# Editing a minibinder against ribosomal silencing factor RsfS

The target is RsfS, a bacterial factor that keeps the ribosomal subunits from joining.

Target sequence: MAATARAIDLARAAAAAAQDKLATDVMAIDVSDQLALTDVFVIASAESERQVSAVVDAVEERLHELQAKPIRREGQREGRWVLLDFGDIVVHVQHEEDREFYALERLWRDCPPIDLDEA

The site centres on a sheet bearing hydrophobic Phe41, Trp81, Leu83 and Val90 alongside charged Arg72, Glu74 and Asp85. It also takes in a loop from Gln34 to Thr38 and a helical stretch carrying Phe101, Tyr102, Leu104, Leu107 and Trp108.

Starting binder: ETVLERLRDALQEIKNAKSAEELEKPYGELSALRDELRERVRNGKATPEDIFALKLVNFFRGRVADQIAESR

This 72-residue minibinder meets the target through helices 1 and 3. Edited positions always belong to the binder. All structures and outcomes here are computed predictions, untested by experiment.

## Design 1: Q12R/F60Y/R63D

Gln12 on helix 1 has no steady partner. On helix 3, Phe60 rests on target Leu35, while Arg63 pairs with target Asp85, lies near Arg72 and hydrogen-bonds to the Leu37 and Gly87 backbone. With Q12R/F60Y/R63D, the result is predicted to be a looser binder than the start, which stays the running best.

No reliable pose emerges. Replacing a salt bridge with like charges could hurt, but the three edits cannot be separated.

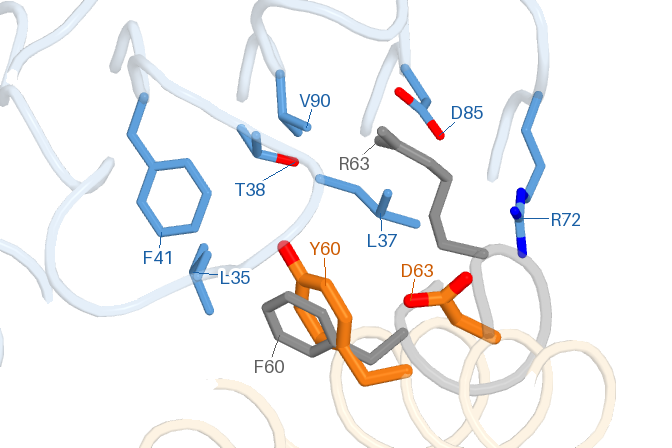
R63D and F60Y near target Leu35, Leu37, Arg72 and Asp85, with old side chains gray, new ones orange and target residues blue. Here and below, any dashes link polar atoms that lie close in one sampled model; the text counts only contacts that most of the models share.

## Design 2: L11A/F59L

Leu11 on helix 1 touches target Leu35, and Phe59 on helix 3 covers target Leu83, Asp85 and Val90. In the presence of L11A/F59L, predicted binding appears enhanced, and both edits are carried forward.

Ala11 only grazes the loop, and Leu59 meets target Glu74, Leu83 and Asp85. Binder Lys55, Leu56 and Asn58 gain contacts with the sheet, suggesting that smaller side chains let helix 3 settle closer.

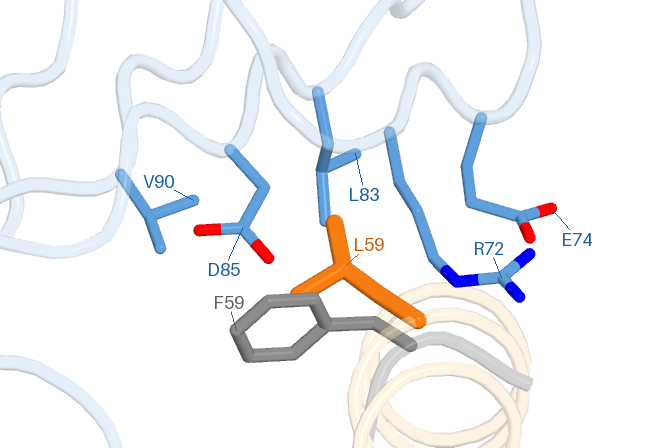
F59L among target Glu74, Leu83, Asp85 and Val90.

## Design 3: R8E/A11K

On helix 1, Arg8 brushes target Gln34, and Ala11 brushes target Leu35 and Ala36. The predicted affinity conferred by R8E/A11K trails that of the running best by a wide margin.

The binder cannot be placed with confidence. A long, charged lysine may suit the hydrophobic loop poorly, though the charge reversal at position 8 could also contribute.

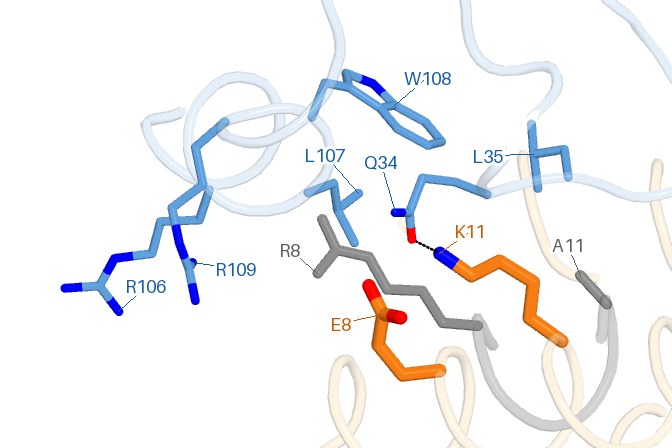
A11K and R8E near target Gln34, Leu35 and Trp108.

## Design 4: I14V/F52H/F60Y

Ile14 on helix 1 contacts target Leu37. On helix 3, Phe52 lies against target His92 and Leu104, and Phe60 against target Leu35 and Leu37. Evaluating I14V/F52H/F60Y gives a much tighter predicted binder, which becomes the running best.

Val14 keeps its contact. His52 nestles among target Phe41, Trp81, Leu104, Leu107 and Trp108, hydrogen-bonding to the last. Tyr60 holds target Leu37 and hydrogen-bonds to Thr38, while binder Pro48 and Ile51 gain target Tyr102. Rings that combine packing with a hydrogen bond plausibly explain the gain, although no edit is isolated.

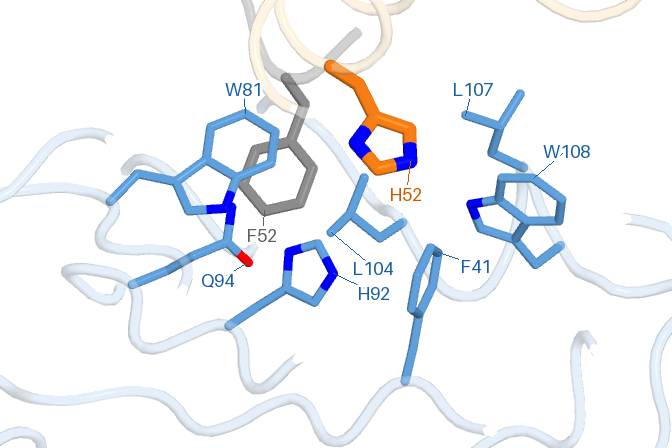
F52H among target Phe41, Trp81, Leu104 and Trp108.

## Design 5: L4F/Y60H

Leu4, early in helix 1, touches target Leu107, and Tyr60 engages target Leu37 and Thr38. With L4F/Y60H present, modelled binding appears greatly diminished.

Phe4 adds target Trp108, but His60 keeps only Leu37, and binder His52 loses target Phe41. Histidine may be too short to reach target Thr38, or the larger Phe4 may displace its neighbours.

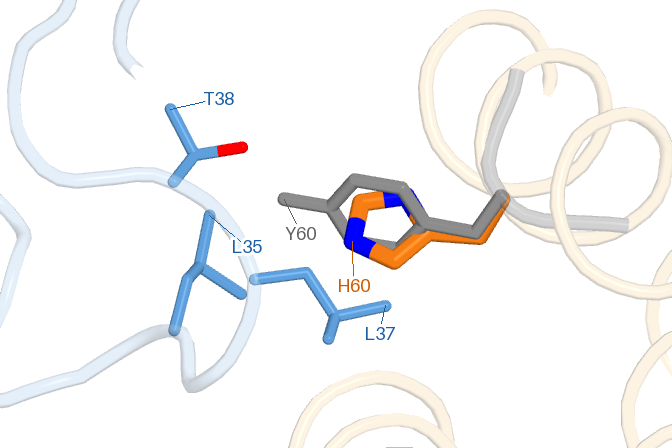
Y60H beside target Leu35, Leu37 and Thr38.

## Design 6: Q12V/H52W/G62Y

Gln12 rests on target Ala36, His52 bonds to target Trp108, and Gly62 on helix 3 skims target Arg72. The computed affinity of Q12V/H52W/G62Y falls far below that of the running best.

Val12 hardly reaches the loop, and Trp52 fills the pocket without the hydrogen bond. Tyr62 leans on target Ile71 and Arg72, while binder Asp66 loses its salt bridge to that arginine. Added bulk seems a poor trade for these polar links.

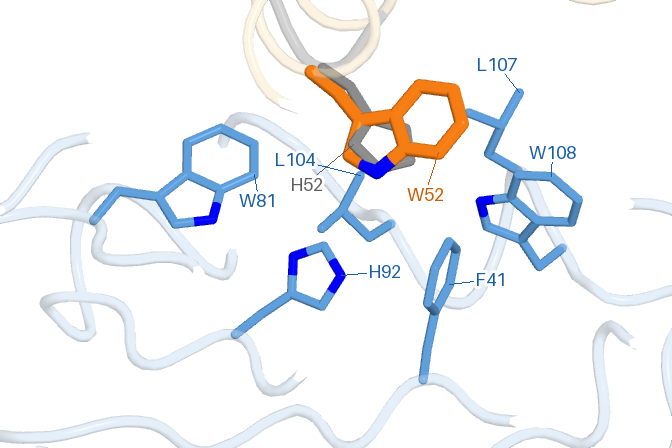
H52W among target Phe41, Trp81, His92 and Trp108.

## Design 7: H52I/K55F

His52 occupies the aromatic pocket. One turn along, Lys55 lies across target Glu74, Trp81 and Leu83 and bonds to the Trp81 backbone. H52I/K55F yields a binder predicted to be far looser than the running best.

Ile52 touches target Tyr102, Leu104 and Leu107 but neither tryptophan. Phe55 retains only target Trp81 and Leu83. Both positions lose hydrogen bonds, which hydrophobic contact apparently fails to replace.

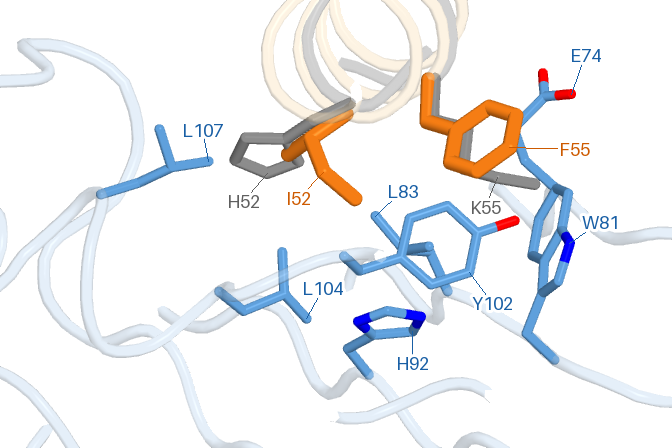
H52I and K55F near target Trp81, Leu83, Tyr102 and Leu104.

## Design 8: A11L/L56V

Ala11 now sits against target Leu37, and Leu56 on helix 3 against target Phe41. In the presence of A11L/L56V, predicted binding appears sharply reduced.

Leu11 reaches target Leu35 as well as Leu37, but Val56 scarcely meets the sheet, and binder His52 also loses target Phe41. The shorter, branched valine may leave a gap, while the leucine may prop helix 1 away.

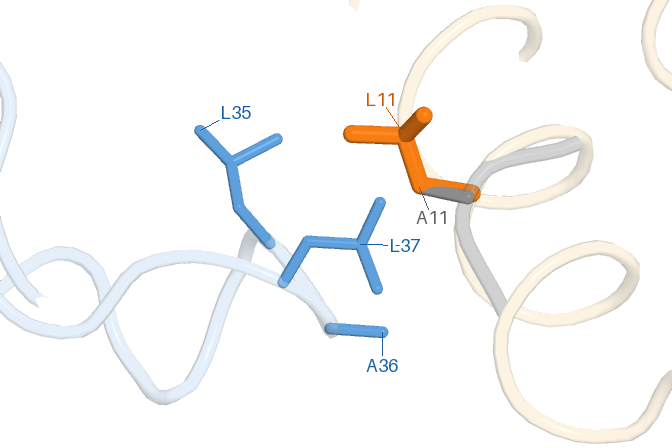
A11L against target Leu35, Ala36 and Leu37.

## Design 9: L59Y/G62Y

Leu59 spans target Arg72, Glu74, Leu83, Asp85 and Val90, while Gly62 just grazes that arginine. The affinity expected from L59Y/G62Y lags far behind that of the running best.

Tyr59 hydrogen-bonds to target Thr38, and Tyr62 meets target Arg72. The pose shifts, making new bonds to the loop but breaking contacts from binder Arg8, Ala11 and Gln12. The two rings probably need more room than the earlier pose offers.

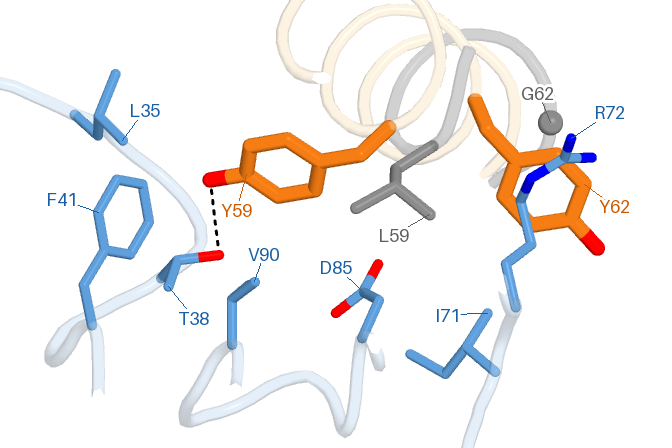
L59Y and G62Y near target Thr38, Phe41, Arg72 and Asp85.

## Design 10: K55L/R63L

Lys55 contacts target Glu74, Trp81 and Leu83, and Arg63 pairs with target Asp85. Both also bond to the target backbone. Under K55L/R63L, the binder is modelled as looser than the running best.

Leu55 touches target Gln76, Trp81 and Leu83, whereas Leu63 makes little contact. Leucine side chains cannot hydrogen-bond, a likely cost, though it is unclear which position matters.

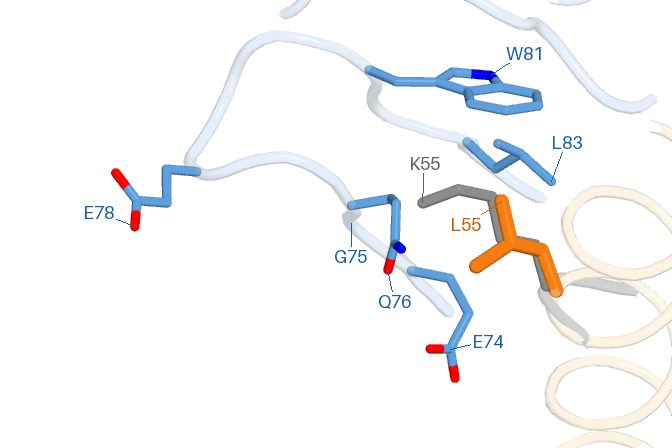
K55L beside target Glu74, Gln76, Trp81 and Leu83.

## Design 11: R8A/P48I/D66S

Arg8 bonds to the backbone of target Gln34. Toward opposite ends of helix 3, Pro48 touches target Phe101 and Tyr102, and Asp66 pairs with target Arg72. With R8A/P48I/D66S, predicted binding appears essentially unaffected, and the edits are not kept.

Ile48 preserves both aromatic contacts, while Ala8 and Ser66 give up their polar links. Those links may be worth little because water competes for them at the interface's edge.

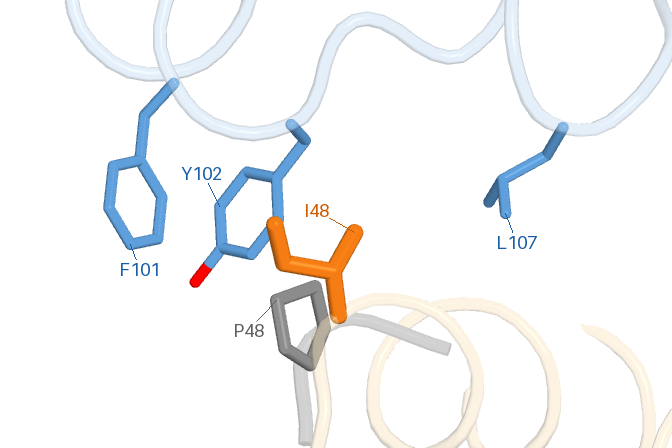
P48I near target Phe101, Tyr102 and Leu107.

## Design 12: K15V/Y60M

Lys15 on helix 1 rests on target Ala36, and Tyr60 engages target Leu37 and Thr38. The modelled affinity conferred by K15V/Y60M falls far short of the running best.

Val15 keeps its contact. Met60 touches target Leu35 and Leu37 without bonding to Thr38, and binder His52 and Leu59 each lose a sheet contact. As in design 5, the result suggests that the tyrosine hydroxyl helps position helix 3.

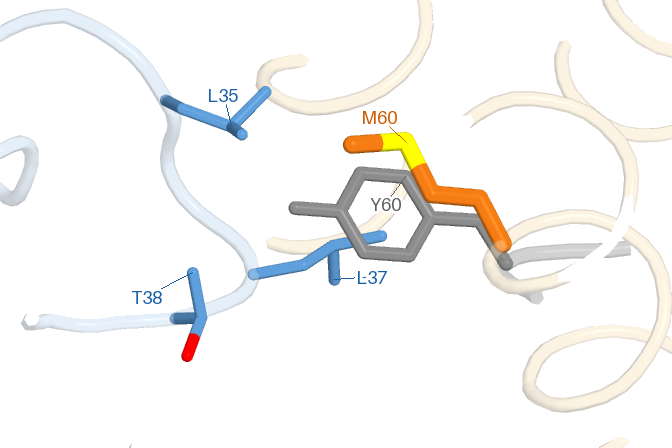
Y60M beside target Leu35, Leu37 and Thr38.

## Design 13: R8K/R63D

Arg8 bonds to target Gln34, while Arg63 ties into target Asp85 and the Leu37 and Gly87 backbone. Evaluating R8K/R63D gives a tighter predicted binder than the running best, and both edits are carried forward.

Lys8 hydrogen-bonds to target Gln34 and also reaches Trp108. Asp63 only skims target Ile71 and Arg72. The added packing may help, as may a negative charge near that arginine. R63D also appears in design 1, so its effect may depend on context, or the companion edits may decide both outcomes.

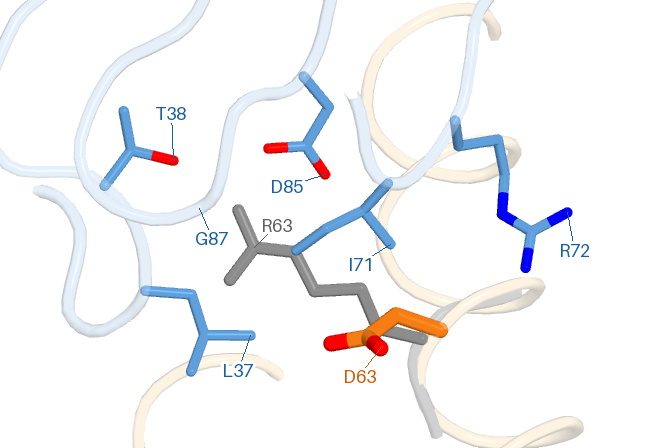
R63D near target Ile71, Arg72 and Asp85.

## Design 14: R40M/I51V

Arg40 on helix 2 has no lasting target contact, and Ile51 on helix 3 touches target Tyr102. In the presence of R40M/I51V, computed binding appears about the same, so the running best stands.

Met40 stays off the interface, and Val51 still reaches target Tyr102. The smaller side chain seems sufficient there.

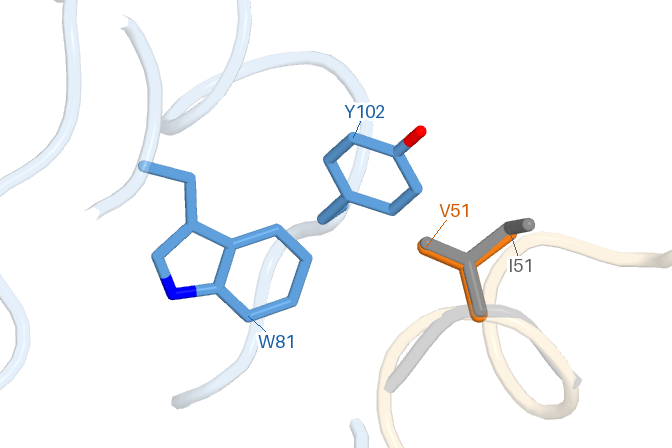
I51V near target Trp81 and Tyr102.

## Design 15: L4P/K55E

Leu4 lies against target Leu107 and Trp108, and Lys55 against target Glu74, Trp81 and Leu83. The predicted affinity of L4P/K55E trails that of the running best by a large margin.

Pro4 loses most of its contact and may distort helix 1. Glu55 keeps its hydrophobic partners but leaves target Glu74, which also loses its hydrogen bond with binder Asn58. Repulsion between the glutamates is a plausible contributor.

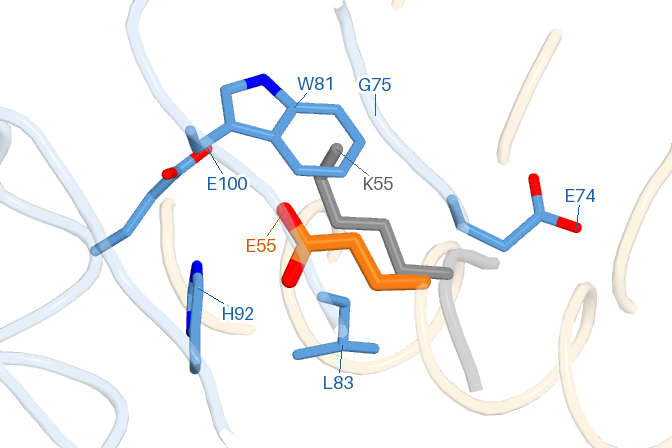
K55E beside target Glu74, Trp81 and Leu83.

## Design 16: V14E/D66E

Val14 touches target Leu37, and Asp66 forms a salt bridge with target Arg72. With V14E/D66E, modelled binding appears much weaker.

Both contacts persist, although binder Lys8 loses target Trp108. Since Glu66 conserves the charge pair, the likelier cost is pressing the Glu14 carboxylate against a hydrophobic leucine.

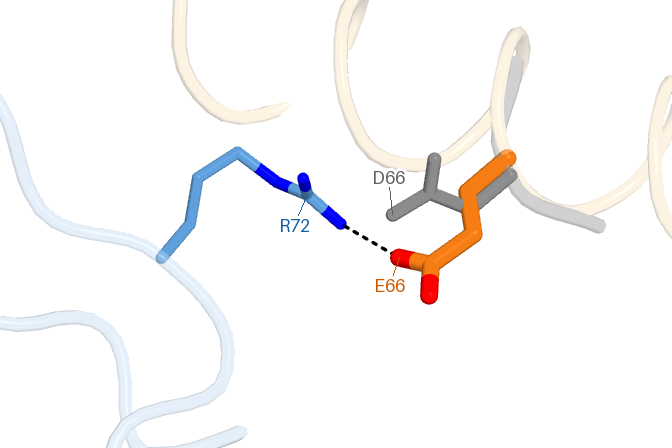
D66E beside target Arg72.

## Design 17: K8I/H52K/Y60T

Lys8, His52 and Tyr60 hydrogen-bond to target Gln34, Trp108 and Thr38, respectively. K8I/H52K/Y60T produces a binder expected to be far looser than the running best.

There is no dependable pose to interpret. On chemical grounds, Lys52 would bring charge into a largely hydrophobic pocket, and Thr60 would lack tyrosine's reach.

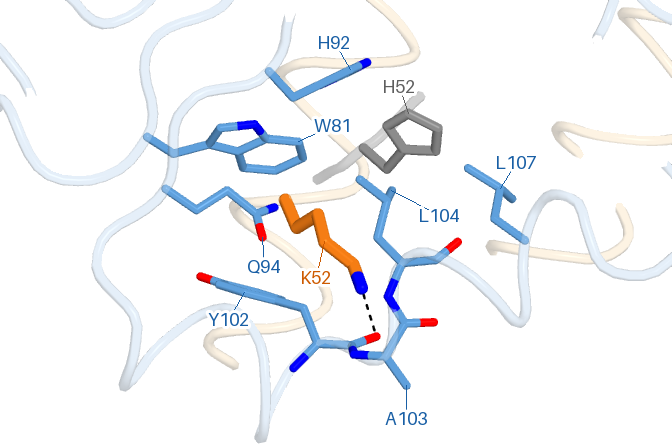
H52K near target Trp81, His92, Tyr102 and Leu104.

## Design 18: V14P/L59R

Val14 meets target Leu37, and Leu59 covers the sheet around target Leu83 and Val90. The computed affinity conferred by V14P/L59R is far below that of the running best.

The pose is again uncertain. Proline may disrupt helix 1, and arginine may be too long and polar for the leucine's seat.

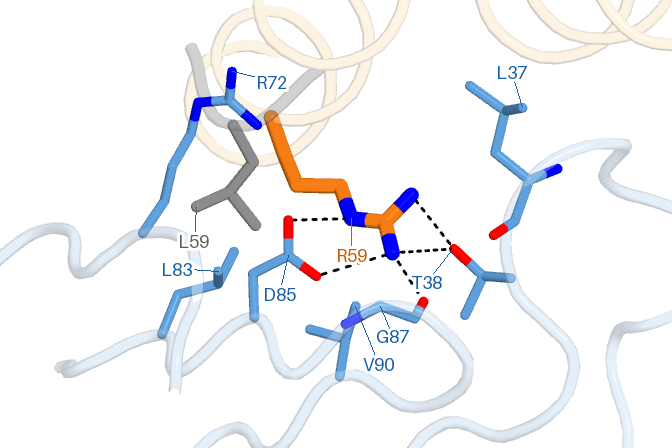
L59R among target Arg72, Leu83, Asp85 and Val90.

## Design 19: Q12E/D63Y

Gln12 rests on target Ala36, and Asp63 brushes target Ile71 and Arg72. With Q12E/D63Y, the binder is predicted to be about as tight as the running best, which is retained.

Glu12 keeps its contact, Tyr63 only grazes target Arg72, and binder Lys55 loses target Glu74. Both edited positions seem tolerant, which argues against a strict need for negative charge at 63.

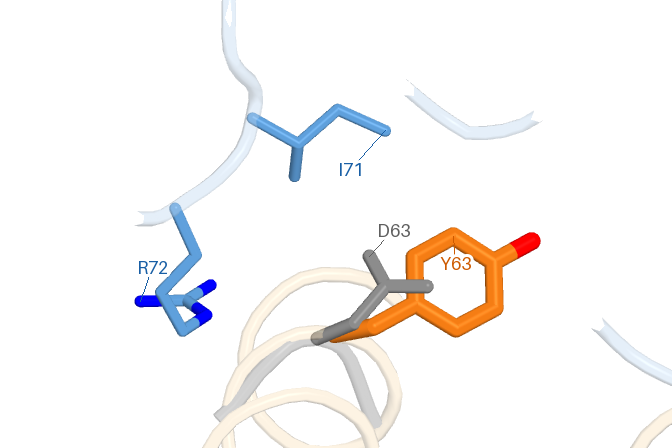
D63Y near target Ile71 and Arg72.

## The overall best

Design 13 is the overall best, with far stronger predicted binding than the start. It carries R8K/L11A/I14V/F52H/F59L/F60Y/R63D.

Final sequence: ETVLERLKDAAQEVKNAKSAEELEKPYGELSALRDELRERVRNGKATPEDIHALKLVNLYRGDVADQIAESR

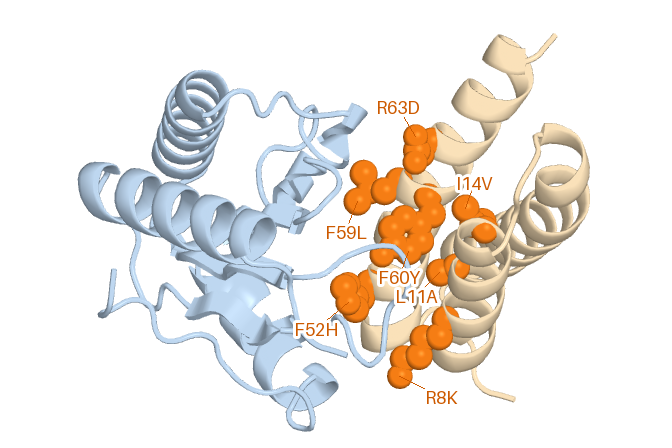
The final complex, with the target pale blue, the binder pale orange and side chains that differ from the start as orange spheres.

## What RsfS wants from a binder

Because the edits come in groups, preferences at single positions are inferences. On helix 3, the predictions favor two rings that both pack and hydrogen-bond: His52 in the pocket by target Trp108, and Tyr60 at target Leu37 and Thr38. Between them, they favor Lys55 across target Trp81 near Glu74, and leucines at 56 and 59 on the sheet.

On helix 1, they favor Leu4 and Lys8 against target Trp108, with small, nonpolar Ala11 and Val14 against target Leu37. Binder positions 12, 40, 48, 51, 63 and 66 each accept some change.

The predictions disfavor proline within helix 1, charge at 11 or 14, an acid at 55, bulky side chains at 59 or 62, and replacements that give up the hydrogen bonds at 52 and 60.